The target was a response regulatory domain-containing protein from unclassified Acidobacteriota.

Target sequence: MEPRPTLLVAEPEPLQALSVRKLVLETGKFNVLTAHSTREGVDIFHLFPNITAAILVGESEIDCDKVASAIKGATDKAPVIYLHASIGGRCTRADHDLSSHEPEALLELVRSLFGDPRQIESPSKCA

Starting nanobody, numbered sequentially along the chain: QVQLQESGGGLVQAGGSLRLSCAVSGITVSTYSLYWYRQAPGKQRELVAIITLSGETIYADSAKGRFTISRDNTKNTVYLQMDNLKPEDTAVYYCNAFRGDDDYWGQGTQVTVSS

Here is the predicted structure of the unmutated complex.
Amino acid sequence: MEPRPTLLVAEPEPLQALSVRKLVLETGKFNVLTAHSTREGVDIFHLFPNITAAILVGESEIDCDKVASAIKGATDKAPVIYLHASIGGRCTRADHDLSSHEPEALLELVRSLFGDPRQIESPSKCA
Amino acid sequence: QVQLQESGGGLVQAGGSLRLSCAVSGITVSTYSLYWYRQAPGKQRELVAIITLSGETIYADSAKGRFTISRDNTKNTVYLQMDNLKPEDTAVYYCNAFRGDDDYWGQGTQVTVSS
């Protein structure tokens, strides 16, 4: 049995009840764990260290380098994708950097890195 | 003036159930990350369950399938339903509400599971 890839998404609390990034990624058949603060991100990662990747939005409640440092200190196997939203925002520990305003581009990157879970393919043969 | 008051702990036989309550005043629980921790004698405090700011629930491996964290926003109360209890669940259980610089803790409630 091939489990769906699990993504940790750390993003500001959505103004609506629904996260657009979570919706887009789950429509693409990725499992999503959501965190809305640095502490939630670190604590959720420690509970689920076998995540496929972390997606970290650079906003006030989320210190991307702090979350990324916790992940990189434990594993080399989970890429960190930084989503820049603020002026001067930086995440030096991130492996990828995209705009937080483009959730479709995020889905395309995740598919390129890990394959499309909606298709019946081996993850190692997704090219 | 923020208060978190745990209740519902006690002595229970292995295989039994308890429901812990954390009555909260001075803040609105729906705007905080909500946690249950436990600490057994001589051990470090460990995280048991989280309700995230968006209301999603996440559990430690030791609690999955047996424990359920929930909240009732109309009663401003956080719960931990504990089923199929084991002696290794014996600990003081703490609720915690966290947001930004706000880090509020209850005083804890003892859970003792006899074999």
């Amino acid at each position: 049995m091939e489990p769906r890839p699990t993504l940790l998404v750390a993003e500001p609390e959505p103004l609506q009840a629904l996260s657009v990034r979570k919706l887009v990624l789950e429509t693409g058949k990725f499992n999503v764990l959501t965190a809305h603060s640095t502490r939630e991100g670190v604590d959720i990662f420690h509970l689920f260290p076998n995540i496929t990747a972390a997606i970290l939005v650079g906003e006030s409640e989320i210190d991307c380098d702090k979350v990324a440092s916790a992940i990189k200190g434990a594993t080399d196997k989970a890429p960190v994708i930084y989503l820049h939203a603020s002026i001067g925002g930086r995440c030096t520990r991130a492996d990828h950097d995209l705009s937080s305003h483009e959730p479709e581009a995020l889905l395309e990157l995740v598919r390129s890195l890990f394959g499309d879970p909606r298709q019946i393919e081996s993850p190692s043969k997704c090219a | 003036q923020v208060q978190l008051q745990e209740s519902g702990g006690g002595l229970v036989q292995a295989g039994g159930s308890l429901r812990l309550s954390c009555a909260v005043s001075g803040i609105t629980v729906s705007t905080y990350s909500l946690y249950w921790y436990r600490q057994a004698p001589g051990k470090q405090r460990e995280l048991v369950a989280i309700i995230t700011l968006s209301g999603e629930t996440i559990y430690a491996d030791s609690a999955k399938g047996r424990f359920t964290i929930s909240r009732d926003n109309t009663k401003n109360t956080v719960y931990l339903q504990m089923d199929n209890l084991k002696p290794e669940d014996t600990a003081v259980y703490y609720c915690n509400a966290f947001r930004g610089d706000d880090d509020y803790w209850g005083q804890g409630t003892q859970v003792t599971v006899s074999s």

All structures and binding effects described here, however plausible, were computed rather than measured.

The first candidate, combining L53Y and F98W, was predicted to bind far more weakly than the starting design, the initial reference. Binder Leu53 in CDR2 had rested against target Glu13 and His36, and Phe98 in CDR3 against target Arg39. The larger rings may have crowded these sites, but the variant could not be placed reliably.

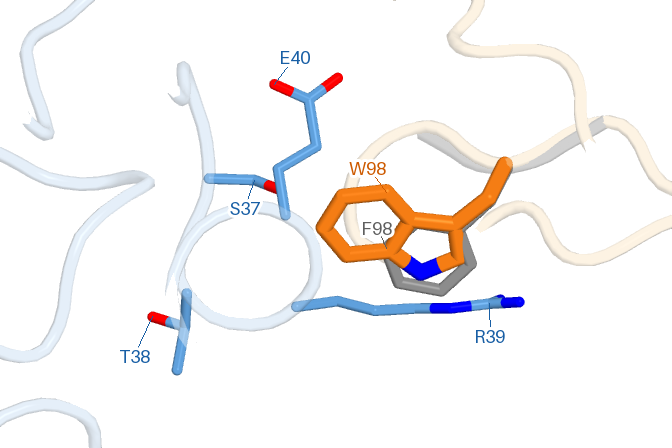
F98W, laid onto the earlier pose near target Arg39 and Glu40, with the old side chain gray, the new one orange and target residues blue. Each close-up shows one of several predicted models, with close polar atoms joined by dashes; the discussion ignores those that don't recur across predictions.

The L53H variant was expected to show much weaker binding than the reference. It too lacked a dependable pose, suggesting that the spot beside target Glu13 and His36 suited aliphatic leucine better than a polar ring.

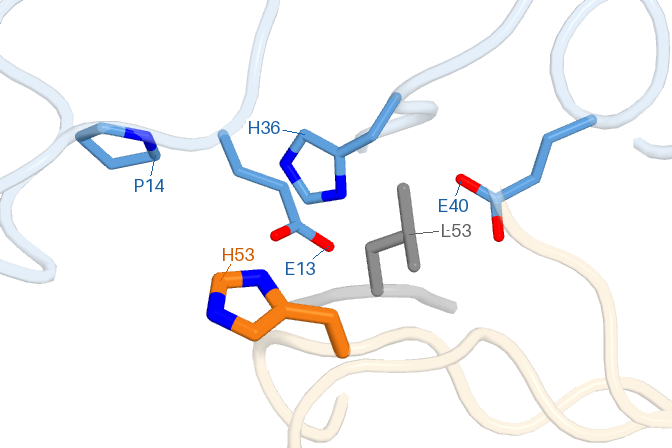
L53H beside target Glu13, Pro14, His36 and Glu40.

For predicted binding, S54E with F98L was beneficial, and this candidate became the reference. In CDR2, Glu54 kept serine's hydrogen bond to target His36 and also reached Thr34. Leu98 touched target Glu40 as well as Arg39, and binder Arg99 gained contact with target Glu13. A longer polar side chain and a smaller nonpolar one may both have fitted better, but neither was tested alone.

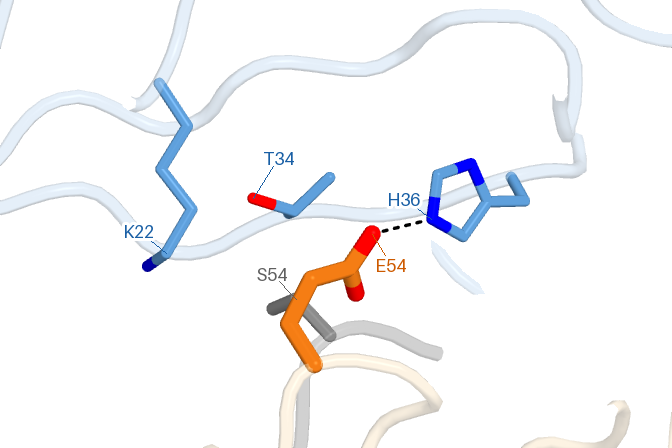
S54E near target Lys22, Thr34 and His36, with the old binder laid onto the new pose.

The swaps T31N and E54Y reduced modelled affinity. In CDR1, Thr31 had only grazed target Glu13, and asparagine made no lasting contact. Tyr54 retained the hydrogen bond to target His36 and spread onto Ala17 and Lys22, but neighbouring Leu53 lost its contacts with Glu13 and His36. The ring may have gained surface at its neighbour's expense.

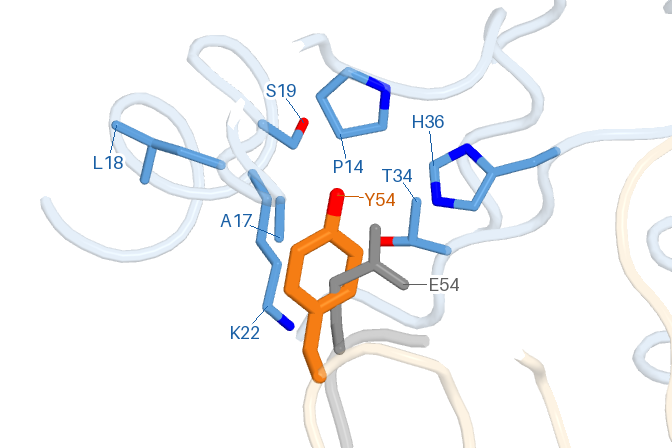
E54Y among target Ala17, Lys22, Thr34 and His36.

Introducing E54Y with R99N lowered predicted affinity sharply. This time Tyr54 lay against target Lys22 and Thr34 without bonding to His36, while Asn99 in CDR3 gave up arginine's salt bridge to target Glu13. As in the previous candidate, binder Tyr35 lost its hydrogen bond to target Asp43, hinting that tyrosine at 54 disturbed the wider interface.

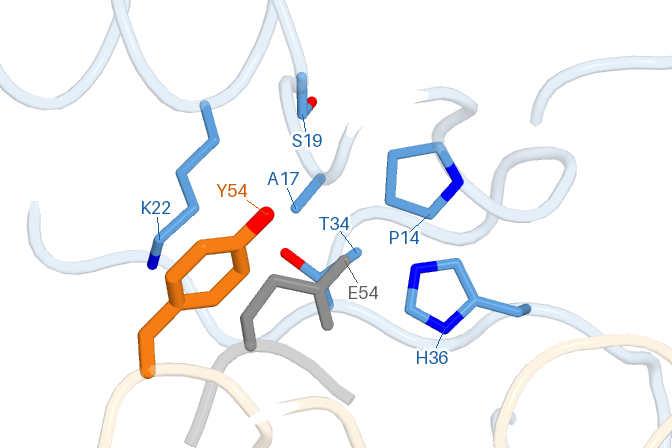
E54Y near target Lys22, Thr34 and His36.

The candidate carrying S33R fell far below the reference in computed binding. Binder Ser33 in CDR1 had hydrogen-bonded to target Glu40. Arginine might seem a natural partner for that carboxylate, but no credible pose emerged, perhaps because the site had room only for a short side chain.

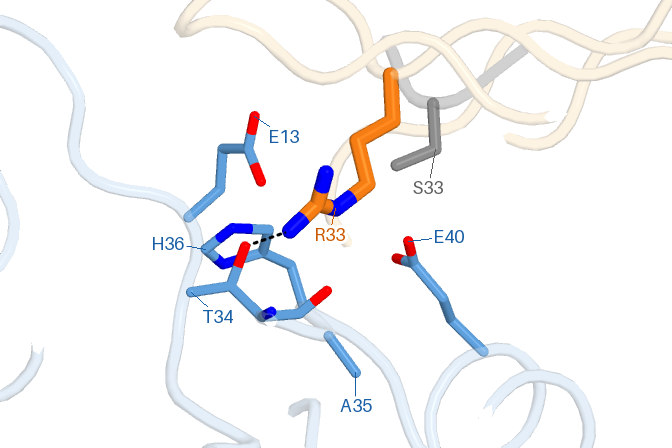
S33R near target His36 and Glu40.

The Y59F and R99K variant was expected to bind about as well as the reference, which was retained. Either ring at CDR2 position 59 merely brushed target Leu47. Lys99 lost the salt bridge to target Glu13, suggesting that this pairing contributed little.

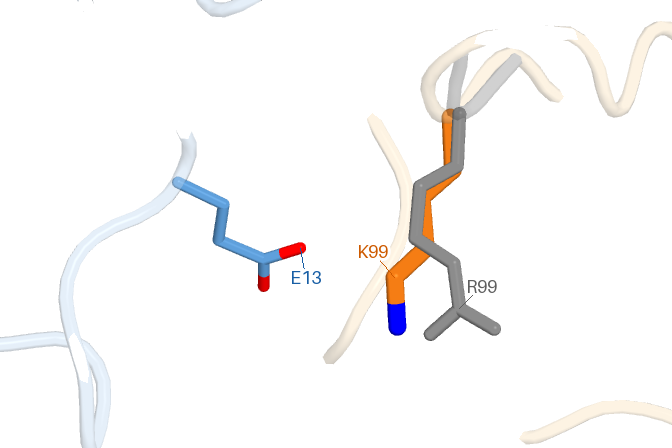
R99K beside target Glu13.

For modelled binding, Y59L with L98D was severely detrimental. Binder Tyr59 had been peripheral, whereas Leu98 had lain against target Arg39 and Glu40. Aspartate plausibly removed nonpolar contact and brought like charge near Glu40, although the uncertain pose and paired swaps left the cause open.

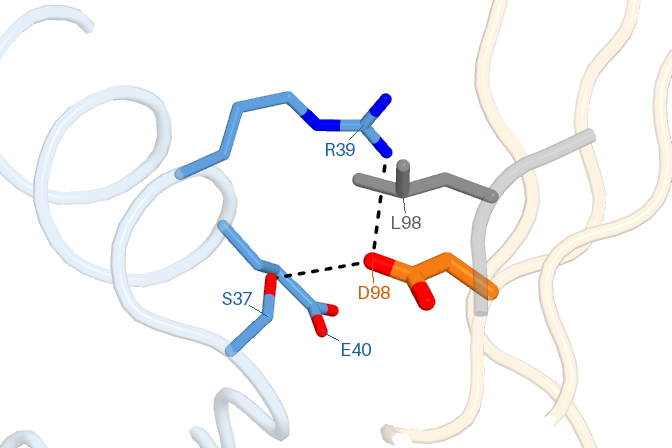
L98D near target Ser37, Arg39 and Glu40.

The I58M swap reduced predicted affinity. In CDR2, Ile58 had covered a hydrophobic patch of target Leu33, Ile44 and Leu47. Flexible methionine traded Leu33 for Phe48, and binder Tyr37 lost its hydrogen bond to target Arg39, so hydrophobicity alone seemed insufficient.

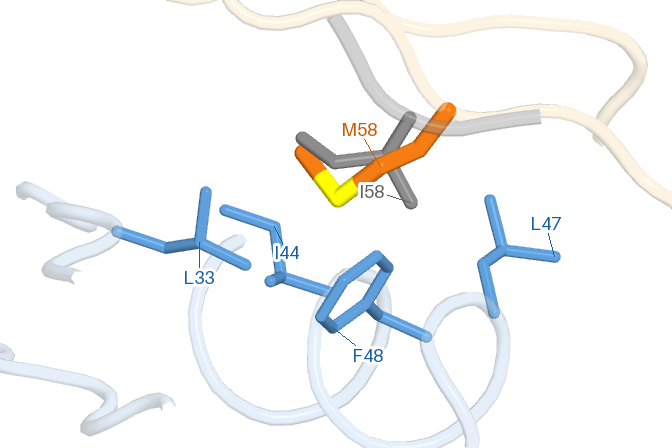
I58M against target Leu33, Ile44, Leu47 and Phe48.

Introducing I58T and G100S lowered computed affinity. Of the target's hydrophobic patch, the smaller, polar Thr58 reached only Leu47. Ser100 in CDR3 added hydrogen bonds to target Glu13 and contact with Glu61, apparently too little to offset the lost packing.

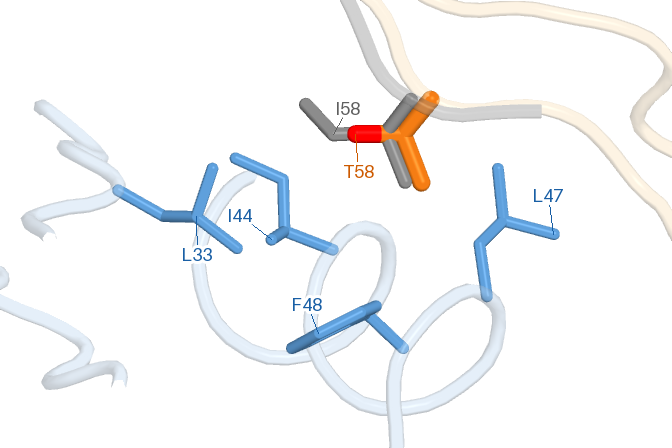
I58T facing target Leu33, Ile44 and Leu47.

The pair I50Y and E54N substantially underperformed the reference in predicted binding. In CDR2, Ile50 had nestled against Asp43, Ile44 and Leu47 on a target helix, and Glu54 had bonded to target His36. Tyrosine may have been too bulky or asparagine too short, but without a trustworthy pose these explanations could not be separated.

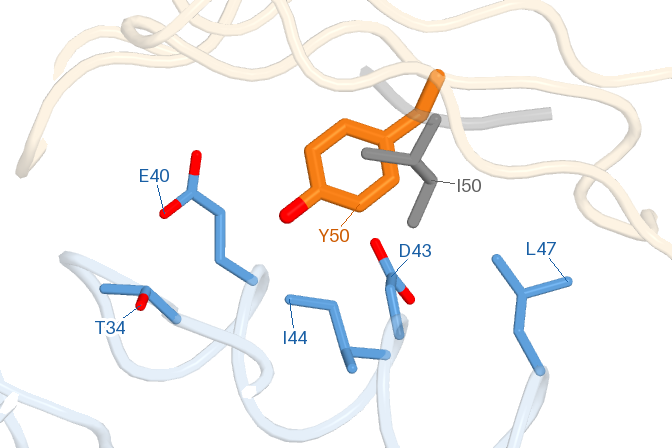
I50Y near target Asp43, Ile44 and Leu47.

The G100H variant was expected to bind more strongly than the reference, and replaced it. Glycine had scarcely reached target Glu61, whereas histidine lay against it and formed a hydrogen bond. A side chain able to donate such a bond probably suited this acidic loop residue.

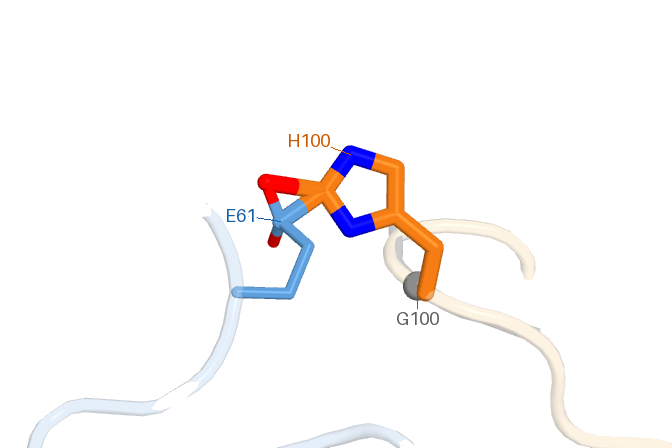
G100H beside target Glu61.

For predicted binding, R99N alone was roughly neutral, and it was not kept. Arginine's contact with target Glu13 gave way to glancing contacts with Glu13 and Ser37. Binder Glu56 lost its salt bridge to target Lys22, while Leu53 and Glu54 gained target Pro14 and Arg21, respectively. This tolerance pointed to E54Y as the likelier liability in their earlier pairing, although the reference had since changed.

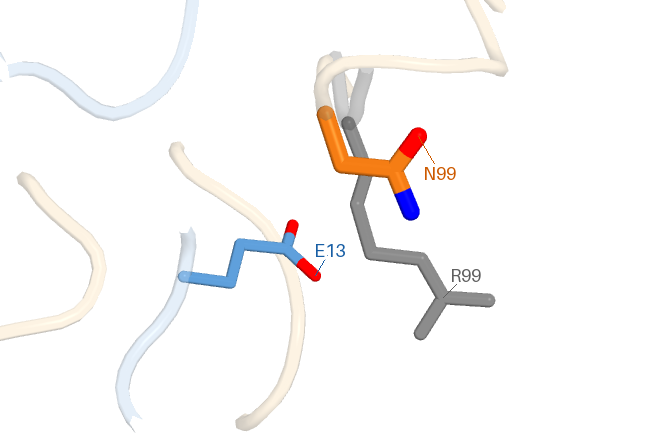
R99N beside target Glu13.

The CDR2 swaps T52G and I58F enhanced modelled affinity and gave a new reference. Thr52 had lightly touched target Thr34, Glu40 and Ile44, and glycine only skimmed Glu40. Phe58 met the same target Leu33, Ile44 and Leu47 as isoleucine had, while binder Glu54 and Glu56 shed some contacts. The contacts alone did not explain the gain; the ring may have filled the patch better, or glycine may have let the loop settle.

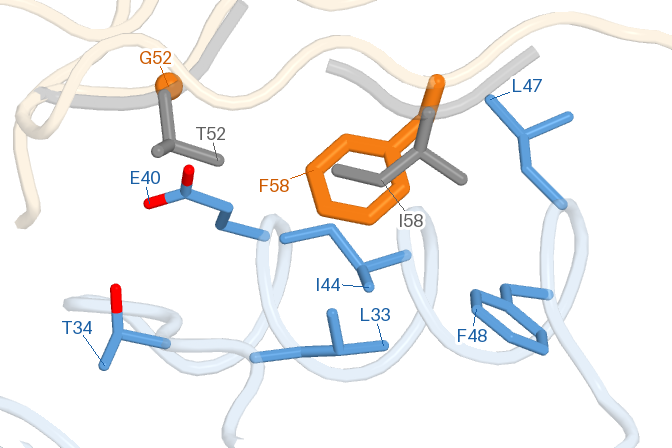
I58F and T52G near target Leu33, Thr34, Glu40, Ile44 and Leu47.

Introducing T28L left predicted affinity essentially unchanged, and the swap was not adopted. Neither threonine nor leucine at this CDR1 position engaged the target consistently, which probably explained the indifference.

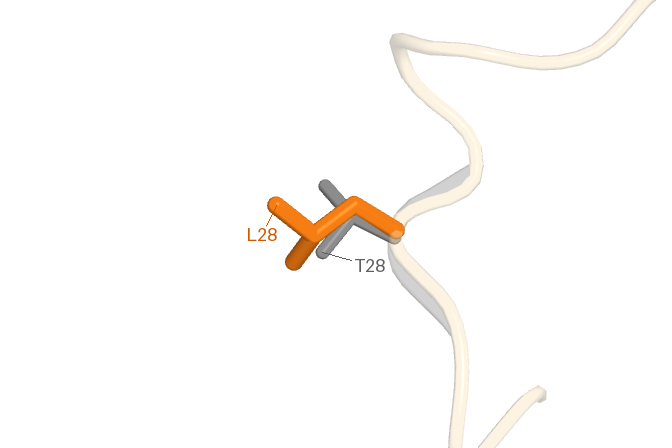
T28L, with no target residue close enough to be drawn.

The best design overall thus carried T52G, S54E, I58F, F98L and G100H, and was predicted to bind far better than the starting nanobody.

Final sequence: QVQLQESGGGLVQAGGSLRLSCAVSGITVSTYSLYWYRQAPGKQRELVAIIGLEGETFYADSAKGRFTISRDNTKNTVYLQMDNLKPEDTAVYYCNALRHDDDYWGQGTQVTVSS

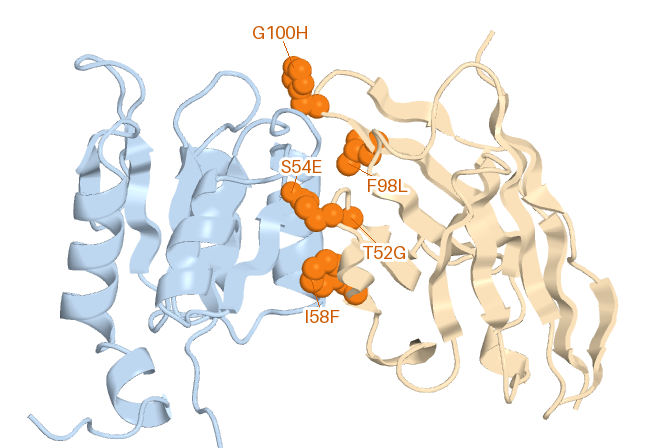
The final complex, with the target pale blue, the binder pale orange and side chains that differ from the start as orange spheres.

Taken together, the predictions favored nonpolar cover for the target's Leu33, Ile44 and Leu47, supplied by binder Phe58, Ile50 and Leu47, alongside polar partners for its charged residues. In the final model, binder Tyr37, Asn96 and Asp103 held target Arg39, Tyr35 bonded to Asp43, and Glu56 paired with Lys22, although these binder positions were never varied. Elsewhere, the predictions favored a small hydrogen-bonding residue at binder position 33 for target Glu40, leucine at 53, and histidine at 100 beside target Glu61. Glutamate at 54 with leucine at 98, and glycine at 52 with phenylalanine at 58, were supported only as pairs.

The models argued against arginine at 33, histidine at 53, and methionine at 58. Less directly, because other swaps accompanied them, they disfavored tyrosine at 50, 53 or 54, asparagine at 54, threonine at 58, and tryptophan or aspartate at 98. Positions 28 and 99 appeared tolerant, as did 59 when it stayed aromatic.